Researcher: The target is an ArsR/SmtB family transcription factor from Micrococcales: MSAEELPIAQACIPTTVEAISIEAATEMSIVFKALTDPLRVRMLAAIASDSRGECCVCDLAELANVSQPTVSHHLRVLKDSGLVTSQRRATWVWYRLAPGREPTVSTLLTILNARPVPANARTSA

The starting antibody Fv, numbered sequentially along each chain, is: VH: QVQLQQSGPGLVKPSQTLSLTCAISGDSITSRHVAWNWIRQSPSRGLEWLGRIYYHSKWNNDYALSVKSRITINPDTSKNQFSLQLNSVTPEDTAVYYCARVDYESRIIDAIWGQGTLVTVSS VL: DIQMTQSPSSLSASVGDRVTITCRASQTVEDVLAWYQQKPGKAPKLLIYAASNLKSGVPSRFSGSGSGTDFTLTISSLQPEDFATYYCQQEYDGSTFGQGTKVEIK

Predicted starting complex, target first:
């Protein structure tokens, strides 16, 4: 049996693309899934832009006009994805970007701020 | 330059109510992410946290289990002060009582204590 | 309530000694732990917050370490002004102080 009789069966193998490992693809997928909710995108942006570099659960609930249990649920999703970390200070829980995730979050926020806008209306934050 | 000034009687008879006040200068009692505490200290029990209040949308309290049935901590926003009431005292409640402000707004925790008030419970 | 157990309850040391005080929580308090110094007739003074962060104005010979349930306060070279009683305090769930450790001059 010659190799010429098998070309169709081998056509599915990429020849020019570096493969992403299953581990890397899984990590990327987890991050993107964490951002499929508009409230989580808004909270991540608020945390990243806060002048202190962090936000507490109670302040995020006031800002978003939603309950603290709802905010806590969404922040836990962001934390489990590796995008943020938390620190407890008595009755307050504070969230900030996880160490090493600042470039990832900055890129995501740049996409949001760099969204195409009408030619006569451009904002920068 | 936040300062806490305590006041109240130093002698209370058993079964009566212990009542102390802490006046705040240099800060508002409704400051965000700040807790207003009462702590006591006796030779037999050492330092013992009694409870705290804090303002977030409404007044919230958090009391130590050992005194929860007898304690009340109240704010007085018009006078910028807060109080301790401990009901049904016994000689075991004899202690130096402290009020304290703890600020959690930043990673740098700031704690400021009042001068302390010795309260003796005796018949 | 979370119980906080300090060890030792007292110790005698000389100026220049390294002093180690431990604090154990009955359940995890994460890093929500503070160390206080108290001298006779005075209110406690905060030395360390969040287990390991030195409060401004506190000498660098003081350090804290640990997380979860086991915590340590270390004075690397004891000075005359360091003879005092030291307390740990958790604020993870309510608040609880350890029973204190008295550091005395030998």
């Amino acid at each position: 049996m010659s190799a010429e009789e098998l070309p169709i069966a081998q056509a599915c193998i990429p020849t020019t693309v570096e493969a992403i490992s299953i581990e890397a693809a899984t990590e990327m997928s987890i991050v993107f899934k964490a951002l499929t909710d508009p409230l989580r995108v808004r909270m991540l942006a608020a945390i990243a832009s806060d002048s202190r570099g962090e936000c507490c659960v109670c302040d995020l609930a006031e800002l978003a006009n939603v309950s603290q249990p709802t905010v806590s649920h969404h922040l836990r999703v962001l934390k489990d994805s590796g995008l943020v970390t938390s620190q407890r200070r008595a009755t307050w829980v504070w969230y900030r970007l996880a160490p090493g995730r600042e470039p990832t979050v900055s890129t995501l926020l740049t996409i949001l701020n760099a969204r195409p806008v009408p030619a006569n209306a451009r904002t920068s934050a | 330059q936040v300062q806490l000034q305590q006041s109240g009687p130093g002698l209370v008879k058993p079964s009566q109510t212990l009542s102390l006040t802490c006046a705040i200068s240099g800060d508002s009692i409704t400051s965000r992410h700040v807790a207003w505490n009462w702590i006591r200290q006796s030779p037999s029990r050492g330092l013992e946290w009694l409870g705290r209040i804090y303002y977030h949308s409404k007044w919230n309290n958090d009391y130590a289990l050992s005194v929860k049935s007898r304690i009340t901590i109240n704010p007085d926003t018009s006078k910028n002060q807060f109080s301790l009431q401990l009901n049904s005292v016994t000689p075991e409640d004899t202690a130096v009582y402290y009020c304290a402000r703890v600020d959690y707004e930043s990673r740098i925790i700031d704690a400021i204590w009042g001068q302390g008030t010795l309260v003796t419970v005796s018949s | 309530d979370i119980q906080m157990t300090q060890s030792p309850s007292s110790l005698s040391a000389s100026v220049g000694d390294r002093v180690t005080i431990t604090c154990r929580a009955s359940q995890t308090v994460e890093d929500v732990l503070a160390w206080y110094q108290q001298k006779p007739g005075k209110a406690p003074k905060l030395l360390i917050y969040a287990a390991s962060n030195l409060k401004s104005g506190v000498p660098s010979r003081f350090s804290g370490s640990g997380s979860g349930t086991d915590f340590t306060l270390t004075i690397s070279s004891l000075q005359p002004e360091d003879f005092a009683t030291y307390y740990c305090q958790q604020e993870y769930d309510g608040s609880t102080f350890g029973q204190g450790t008295k550091v005395e001059i030998k």

Modeller: Every structure and outcome here comes from a prediction model's assessment of the interface, with nothing measured in a lab.

Researcher: The first round is heavy-chain R107->S + light-chain E91->W. R107, in CDR-H3, lies against target R96 and near R89, both positive like itself. E91 contacts target A90.

Modeller: The pair is predicted to be severely damaging. No reliable pose emerges, so contacts cannot explain why. The bulky tryptophan may not fit beside A90, but either substitution could be responsible.

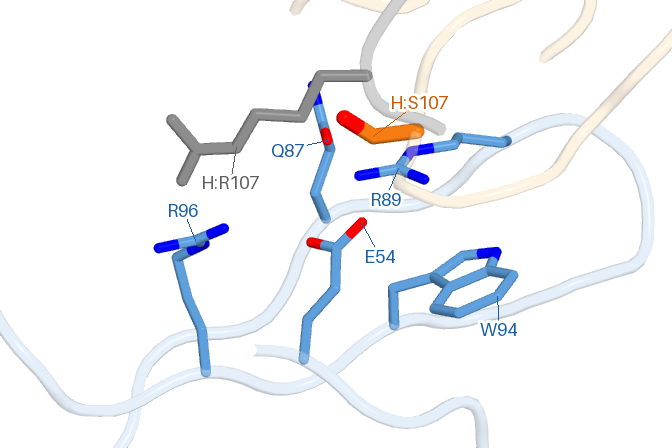
Heavy-chain R107->S is overlaid on the earlier pose near target Q87, R89 and R96, with the old side chain gray, the new one orange and target residues blue. Here and below, any dashes link polar atoms that lie close in one sampled model; only those that persist from model to model count as bonds in the text.

Researcher: What about heavy-chain S57->K + Y104->E? S57 grazes target E62. Y104 rests on target R89, A90 and W92, with a backbone hydrogen bond to R89.

Modeller: Predicted affinity is lower. K57 reaches E62 and E104 adds hydrogen bonds to target A90, T91 and W94, but heavy-chain H33 and A35 lose W92, and S106 loses its bond to R89. Polar contacts may compensate poorly for disturbed aromatic packing.

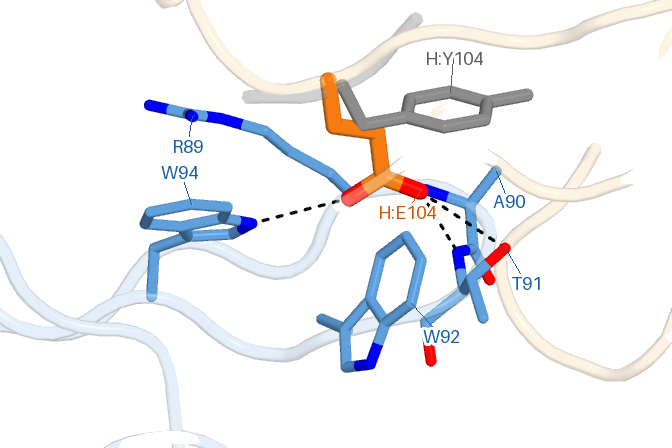
Heavy-chain Y104->E is shown with target R89, A90, T91, W92 and W94.

Researcher: And heavy-chain Y104->L + light-chain E30->Q? That replaces the same tyrosine, plus a CDR-L1 glutamate that skims target R88.

Modeller: This is expected to be a much weaker binder, with no dependable pose. Leucine may not replace the ring's broad surface, though losing a negative charge near R88 could also matter.

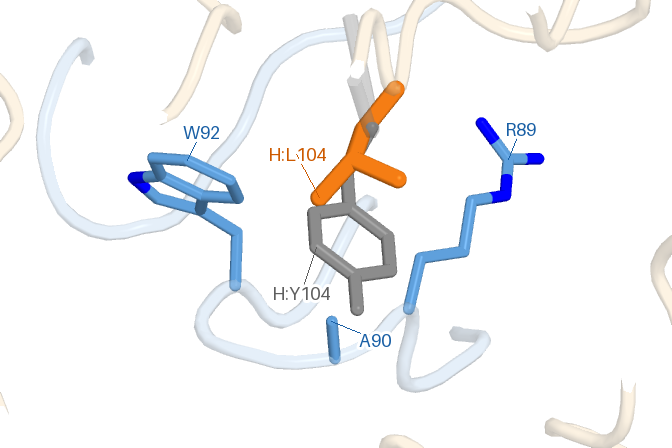
Heavy-chain Y104->L is shown with target R89, A90 and W92.

Researcher: Next is heavy-chain H33->F + R107->P. H33, in CDR-H1, touches target C56, W92 and W94 and hydrogen-bonds to D59. R107 still sits by the target arginines.

Modeller: It outperforms the start in silico and becomes the incumbent. F33 gives up the D59 bond but adds target C58, and a nonpolar ring plausibly suits this cysteine and tryptophan patch. P107 removes a like charge, contacts target E54 and R89, and makes a backbone hydrogen bond to Q87. Either could drive the gain.

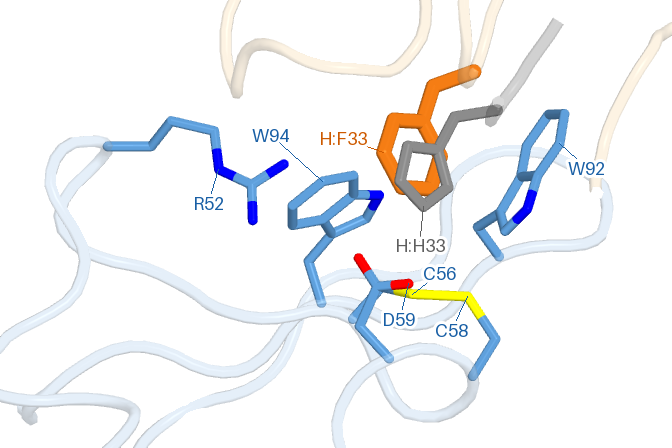
Heavy-chain H33->F is shown with target C56, C58, D59, W92 and W94.

Researcher: How does heavy-chain F33->H + S106->H fare? F33 covers that patch, and S106 has a backbone hydrogen bond to target R89.

Modeller: It is inferior by the score. H33 regains D59 but keeps only W94 from the patch. H106 loses the R89 bond, and neighbouring P107 lets go of target E54 and Q87. Both the thinner packing and the loosened loop probably contribute.

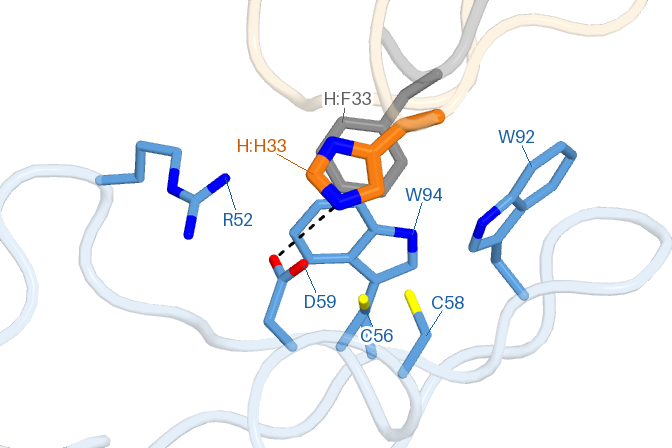
Heavy-chain F33->H is shown with target C56, C58, D59, W92 and W94.

Researcher: Take heavy-chain Y54->F + Y104->L. Both tyrosines lean on target W92, Y54 from CDR-H2, and Y104 now has backbone hydrogen bonds to R89 and W94.

Modeller: Predicted affinity is far lower, and the pose is uncertain. L104 has now fared badly with two different partners, which casts suspicion on it without clearing the loss of Y54's hydroxyl.

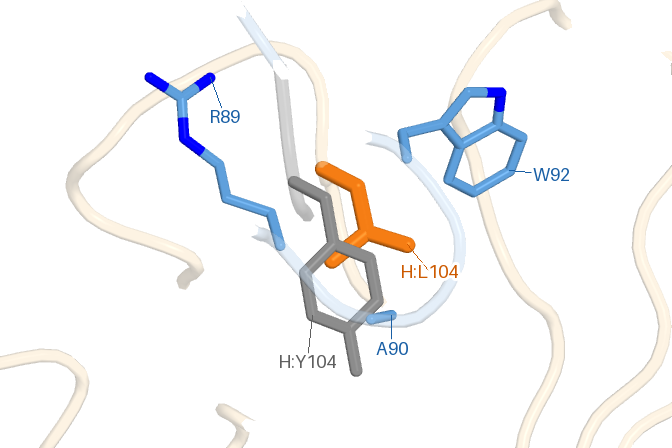
Heavy-chain Y104->L is drawn beside target R89, A90 and W92.

Researcher: What of heavy-chain R52->L + light-chain V32->Y? The binder's R52 only brushes target A90 and T91, while V32 sits against target R88.

Modeller: It badly underperforms in silico, leaving no trustworthy contacts to read. Tyrosine might be too large for the space valine fills beside R88, but that is conjecture.

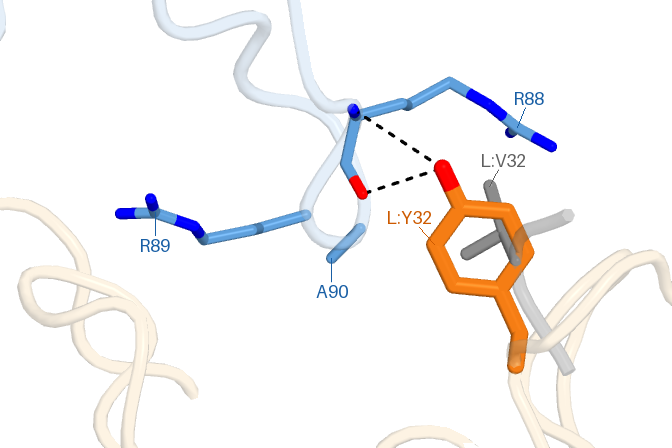
Light-chain V32->Y is shown with target R88, R89 and A90.

Researcher: Then heavy-chain P107->Y + light-chain A50->N? P107 engages target E54, Q87 and R89. A50, in CDR-L2, hardly reaches Q87.

Modeller: The pair is predicted to be damaging. N50 meets Q87 and hydrogen-bonds to the target R88 backbone. Y107 lies on Q87 and R96 but loses the backbone bond and the E54 and R89 contacts. The ring may seat the loop less well, though N50 could share the blame.

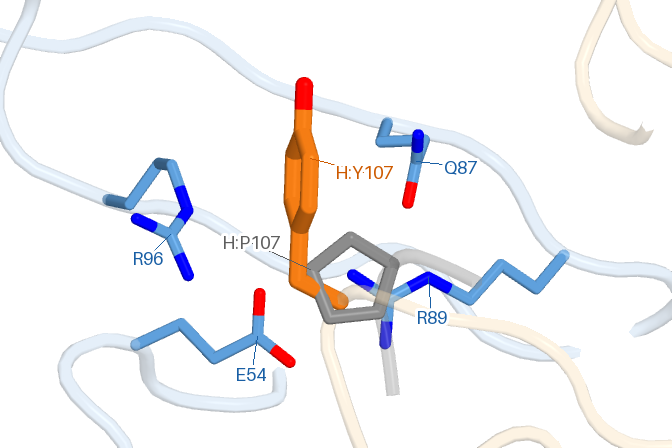
Heavy-chain P107->Y is shown with target E54, Q87, R89 and R96.

Researcher: Consider heavy-chain E105->G + P107->R, replacing that proline again. E105 forms a salt bridge with target R52, touches W94 and has a backbone hydrogen bond to R89.

Modeller: This is predicted to be tolerated, scoring about level, so the incumbent stays. G105 makes only glancing contacts, and R107 returns beside the positive target R96. Neither the salt bridge nor the proline appears essential, although opposing effects could be cancelling.

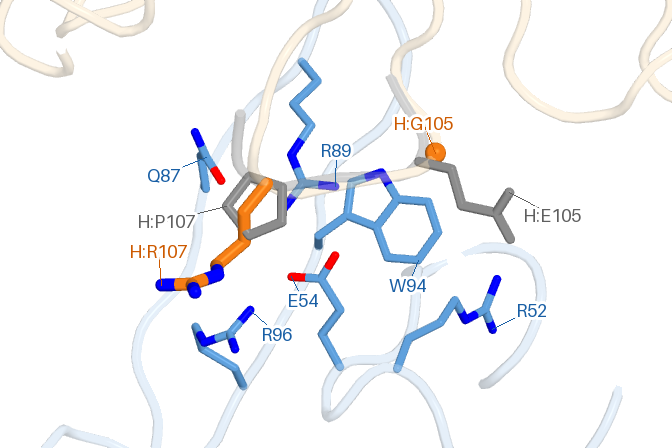
Heavy-chain E105->G + P107->R is shown with target R52, E54, Q87, R89 and R96.

Researcher: What happens with heavy-chain F33->N + Y54->N? Both rings contact target W92, and F33 also covers C56, C58 and W94.

Modeller: The variant is far inferior by the score and has no credible pose. Two small polar amides probably cannot supply the nonpolar surface those rings offer W92.

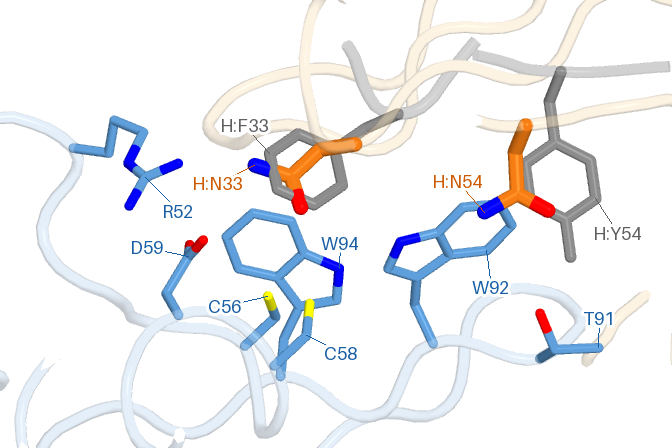
Heavy-chain F33->N + Y54->N is shown with target C56, C58, W92 and W94.

Researcher: And heavy-chain F33->W + I109->V? F33 sits on the same patch, and I109 rests against target R89.

Modeller: It is expected to be a much weaker binder. W33 keeps C56 and both tryptophans but trades C58 for D59, while the shorter V109 scarcely reaches R89. Heavy-chain H56 loses target W92, and P107 loses E54 and Q87. An oversized ring, reduced support for R89, or both may unsettle the fit.

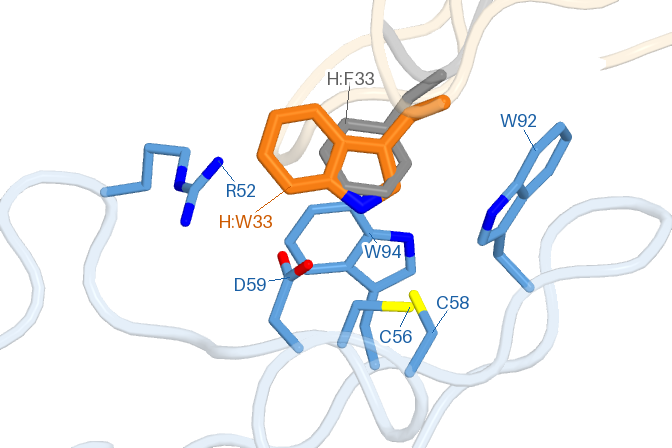
Heavy-chain F33->W is shown with target C56, C58, D59, W92 and W94.

Researcher: Now heavy-chain E105->S + S106->T. E105 holds the salt bridge to target R52, and both residues make backbone hydrogen bonds to R89.

Modeller: Predicted affinity is higher, and this becomes the incumbent. S105 gives up its bonds and touches the target only lightly, while T106 keeps the R89 bond. The contacts do not explain the gain. Threonine's branched side chain might steady the loop, or the glutamate may have been costly to bury.

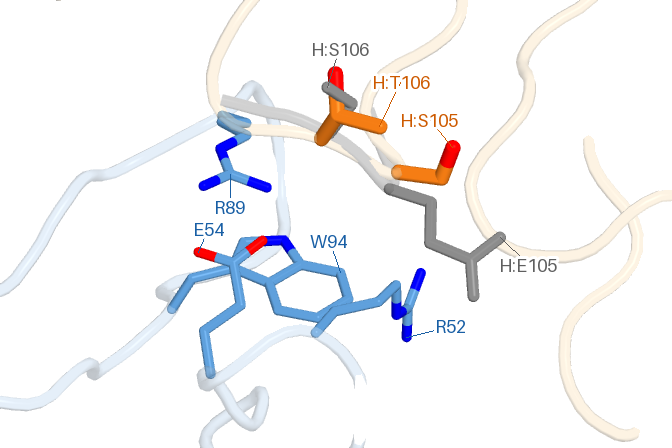
Heavy-chain E105->S + S106->T is shown with target R52, E54, R89 and W94.

Researcher: What about heavy-chain A35->M + light-chain D93->N? Neither has a lasting target contact in the incumbent.

Modeller: The pair is predicted to be advantageous and is carried forward. M35 reaches target A90 and W92, plausibly filling space that alanine leaves empty. N93 still makes no stable contact, so methionine is the likelier contributor, though it is not tested alone.

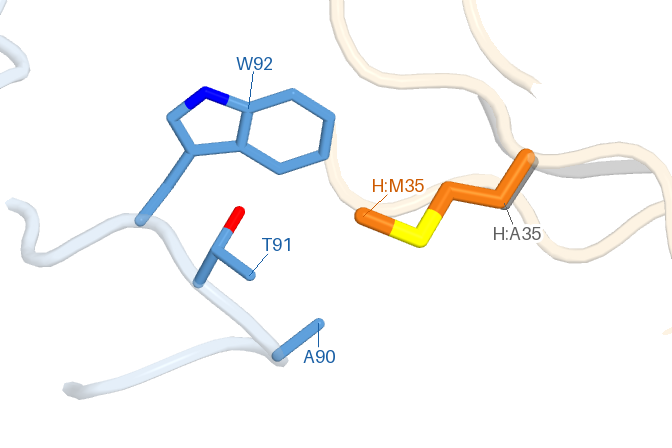
Heavy-chain A35->M is shown with target A90, T91 and W92.

Researcher: How about heavy-chain I108->E + D110->E, two CDR-H3 positions without consistent target contact?

Modeller: It scores about the same, and the incumbent stands. Neither glutamate engages the target, which probably explains the tolerance. Heavy-chain Y104 gains a backbone hydrogen bond to target W94 without evident benefit.

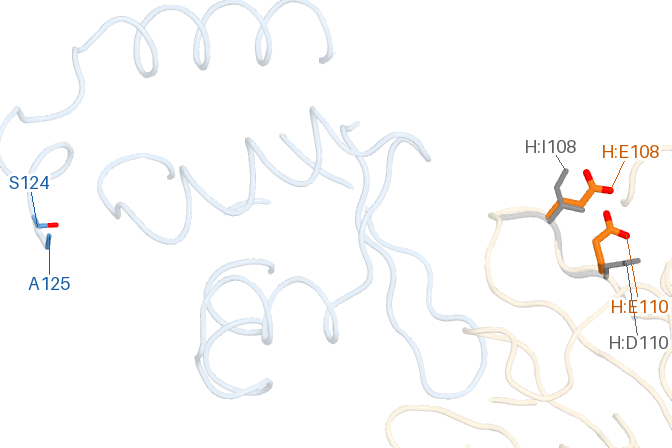
Heavy-chain I108->E + D110->E is shown with target S124 and A125.

Researcher: And heavy-chain I29->V + I108->E? I29, in CDR-H1, also has no regular contact with the target.

Modeller: Predicted affinity is essentially unchanged, so neither is kept. Both new residues stay off the interface, and the loops apparently accommodate the smaller valine and the added charge.

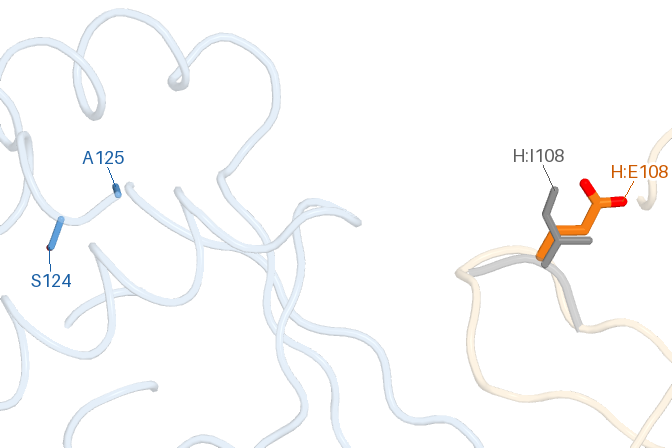
Heavy-chain I108->E is shown with target S124 and A125.

Researcher: Then heavy-chain R52->P + D110->E? The binder's R52 skims target A90 and T91, and D110 makes no sustained contact.

Modeller: This is predicted to be tolerated, with no gain to carry forward. Neither new residue holds on to the target. The arginine seems dispensable, which points toward light-chain V32->Y in the earlier poor result, although leucine at heavy-chain 52 could behave differently from proline.

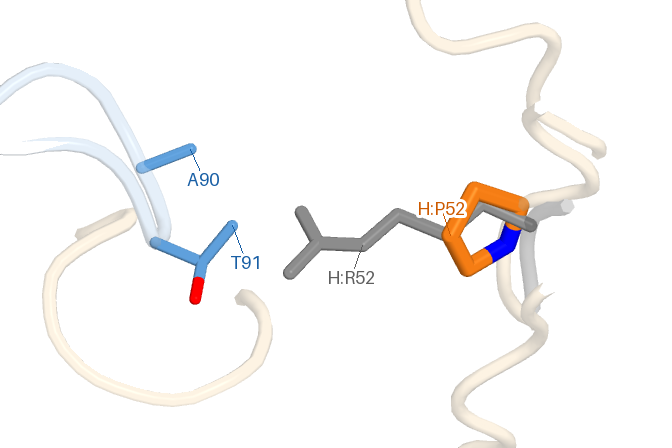
Heavy-chain R52->P is shown with target A90 and T91.

Researcher: Which design is best overall?

Modeller: The incumbent from round thirteen, with heavy-chain H33->F + A35->M + E105->S + S106->T + R107->P and light-chain D93->N. It is far superior to the start by the score, and its interface is confidently predicted.

Its sequence is: VH: QVQLQQSGPGLVKPSQTLSLTCAISGDSITSRFVMWNWIRQSPSRGLEWLGRIYYHSKWNNDYALSVKSRITINPDTSKNQFSLQLNSVTPEDTAVYYCARVDYSTPIIDAIWGQGTLVTVSS VL: DIQMTQSPSSLSASVGDRVTITCRASQTVEDVLAWYQQKPGKAPKLLIYAASNLKSGVPSRFSGSGSGTDFTLTISSLQPEDFATYYCQQEYNGSTFGQGTKVEIK

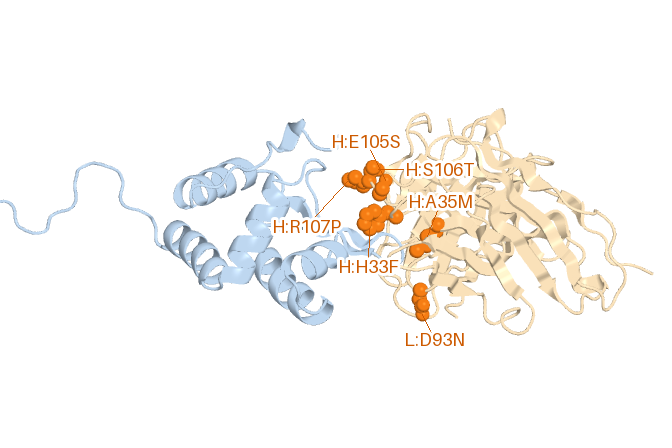
The final complex is shown with the target pale blue, the binder pale orange and the side chains that differ from the start as orange spheres.

Researcher: What does this target want from a binder?

Modeller: The predictions favor nonpolar and aromatic packing around target W92. That means heavy-chain phenylalanine at 33, also covering C56, C58 and W94, methionine at 35, and tyrosines at 54 and 104, with H56 alongside.

They also favor backbone hydrogen bonds along target Q87 to R89, from heavy-chain Y104, T106 and P107 and light-chain Y92. Heavy-chain I109 supports target R89, and the compact light-chain V32 meets R88. Heavy-chain R32 keeps a salt bridge to target D59, but heavy-chain 105 can be small and neutral, and 29, 108 and 110 accept the changes tried.

The predictions argue against replacing heavy-chain Y104 or Y54, putting polar residues or tryptophan at heavy-chain 33, or adding bulky rings at heavy-chain 106 and 107 or light-chain 32 and 91. Every substitution comes paired with another, so these preferences remain inferences.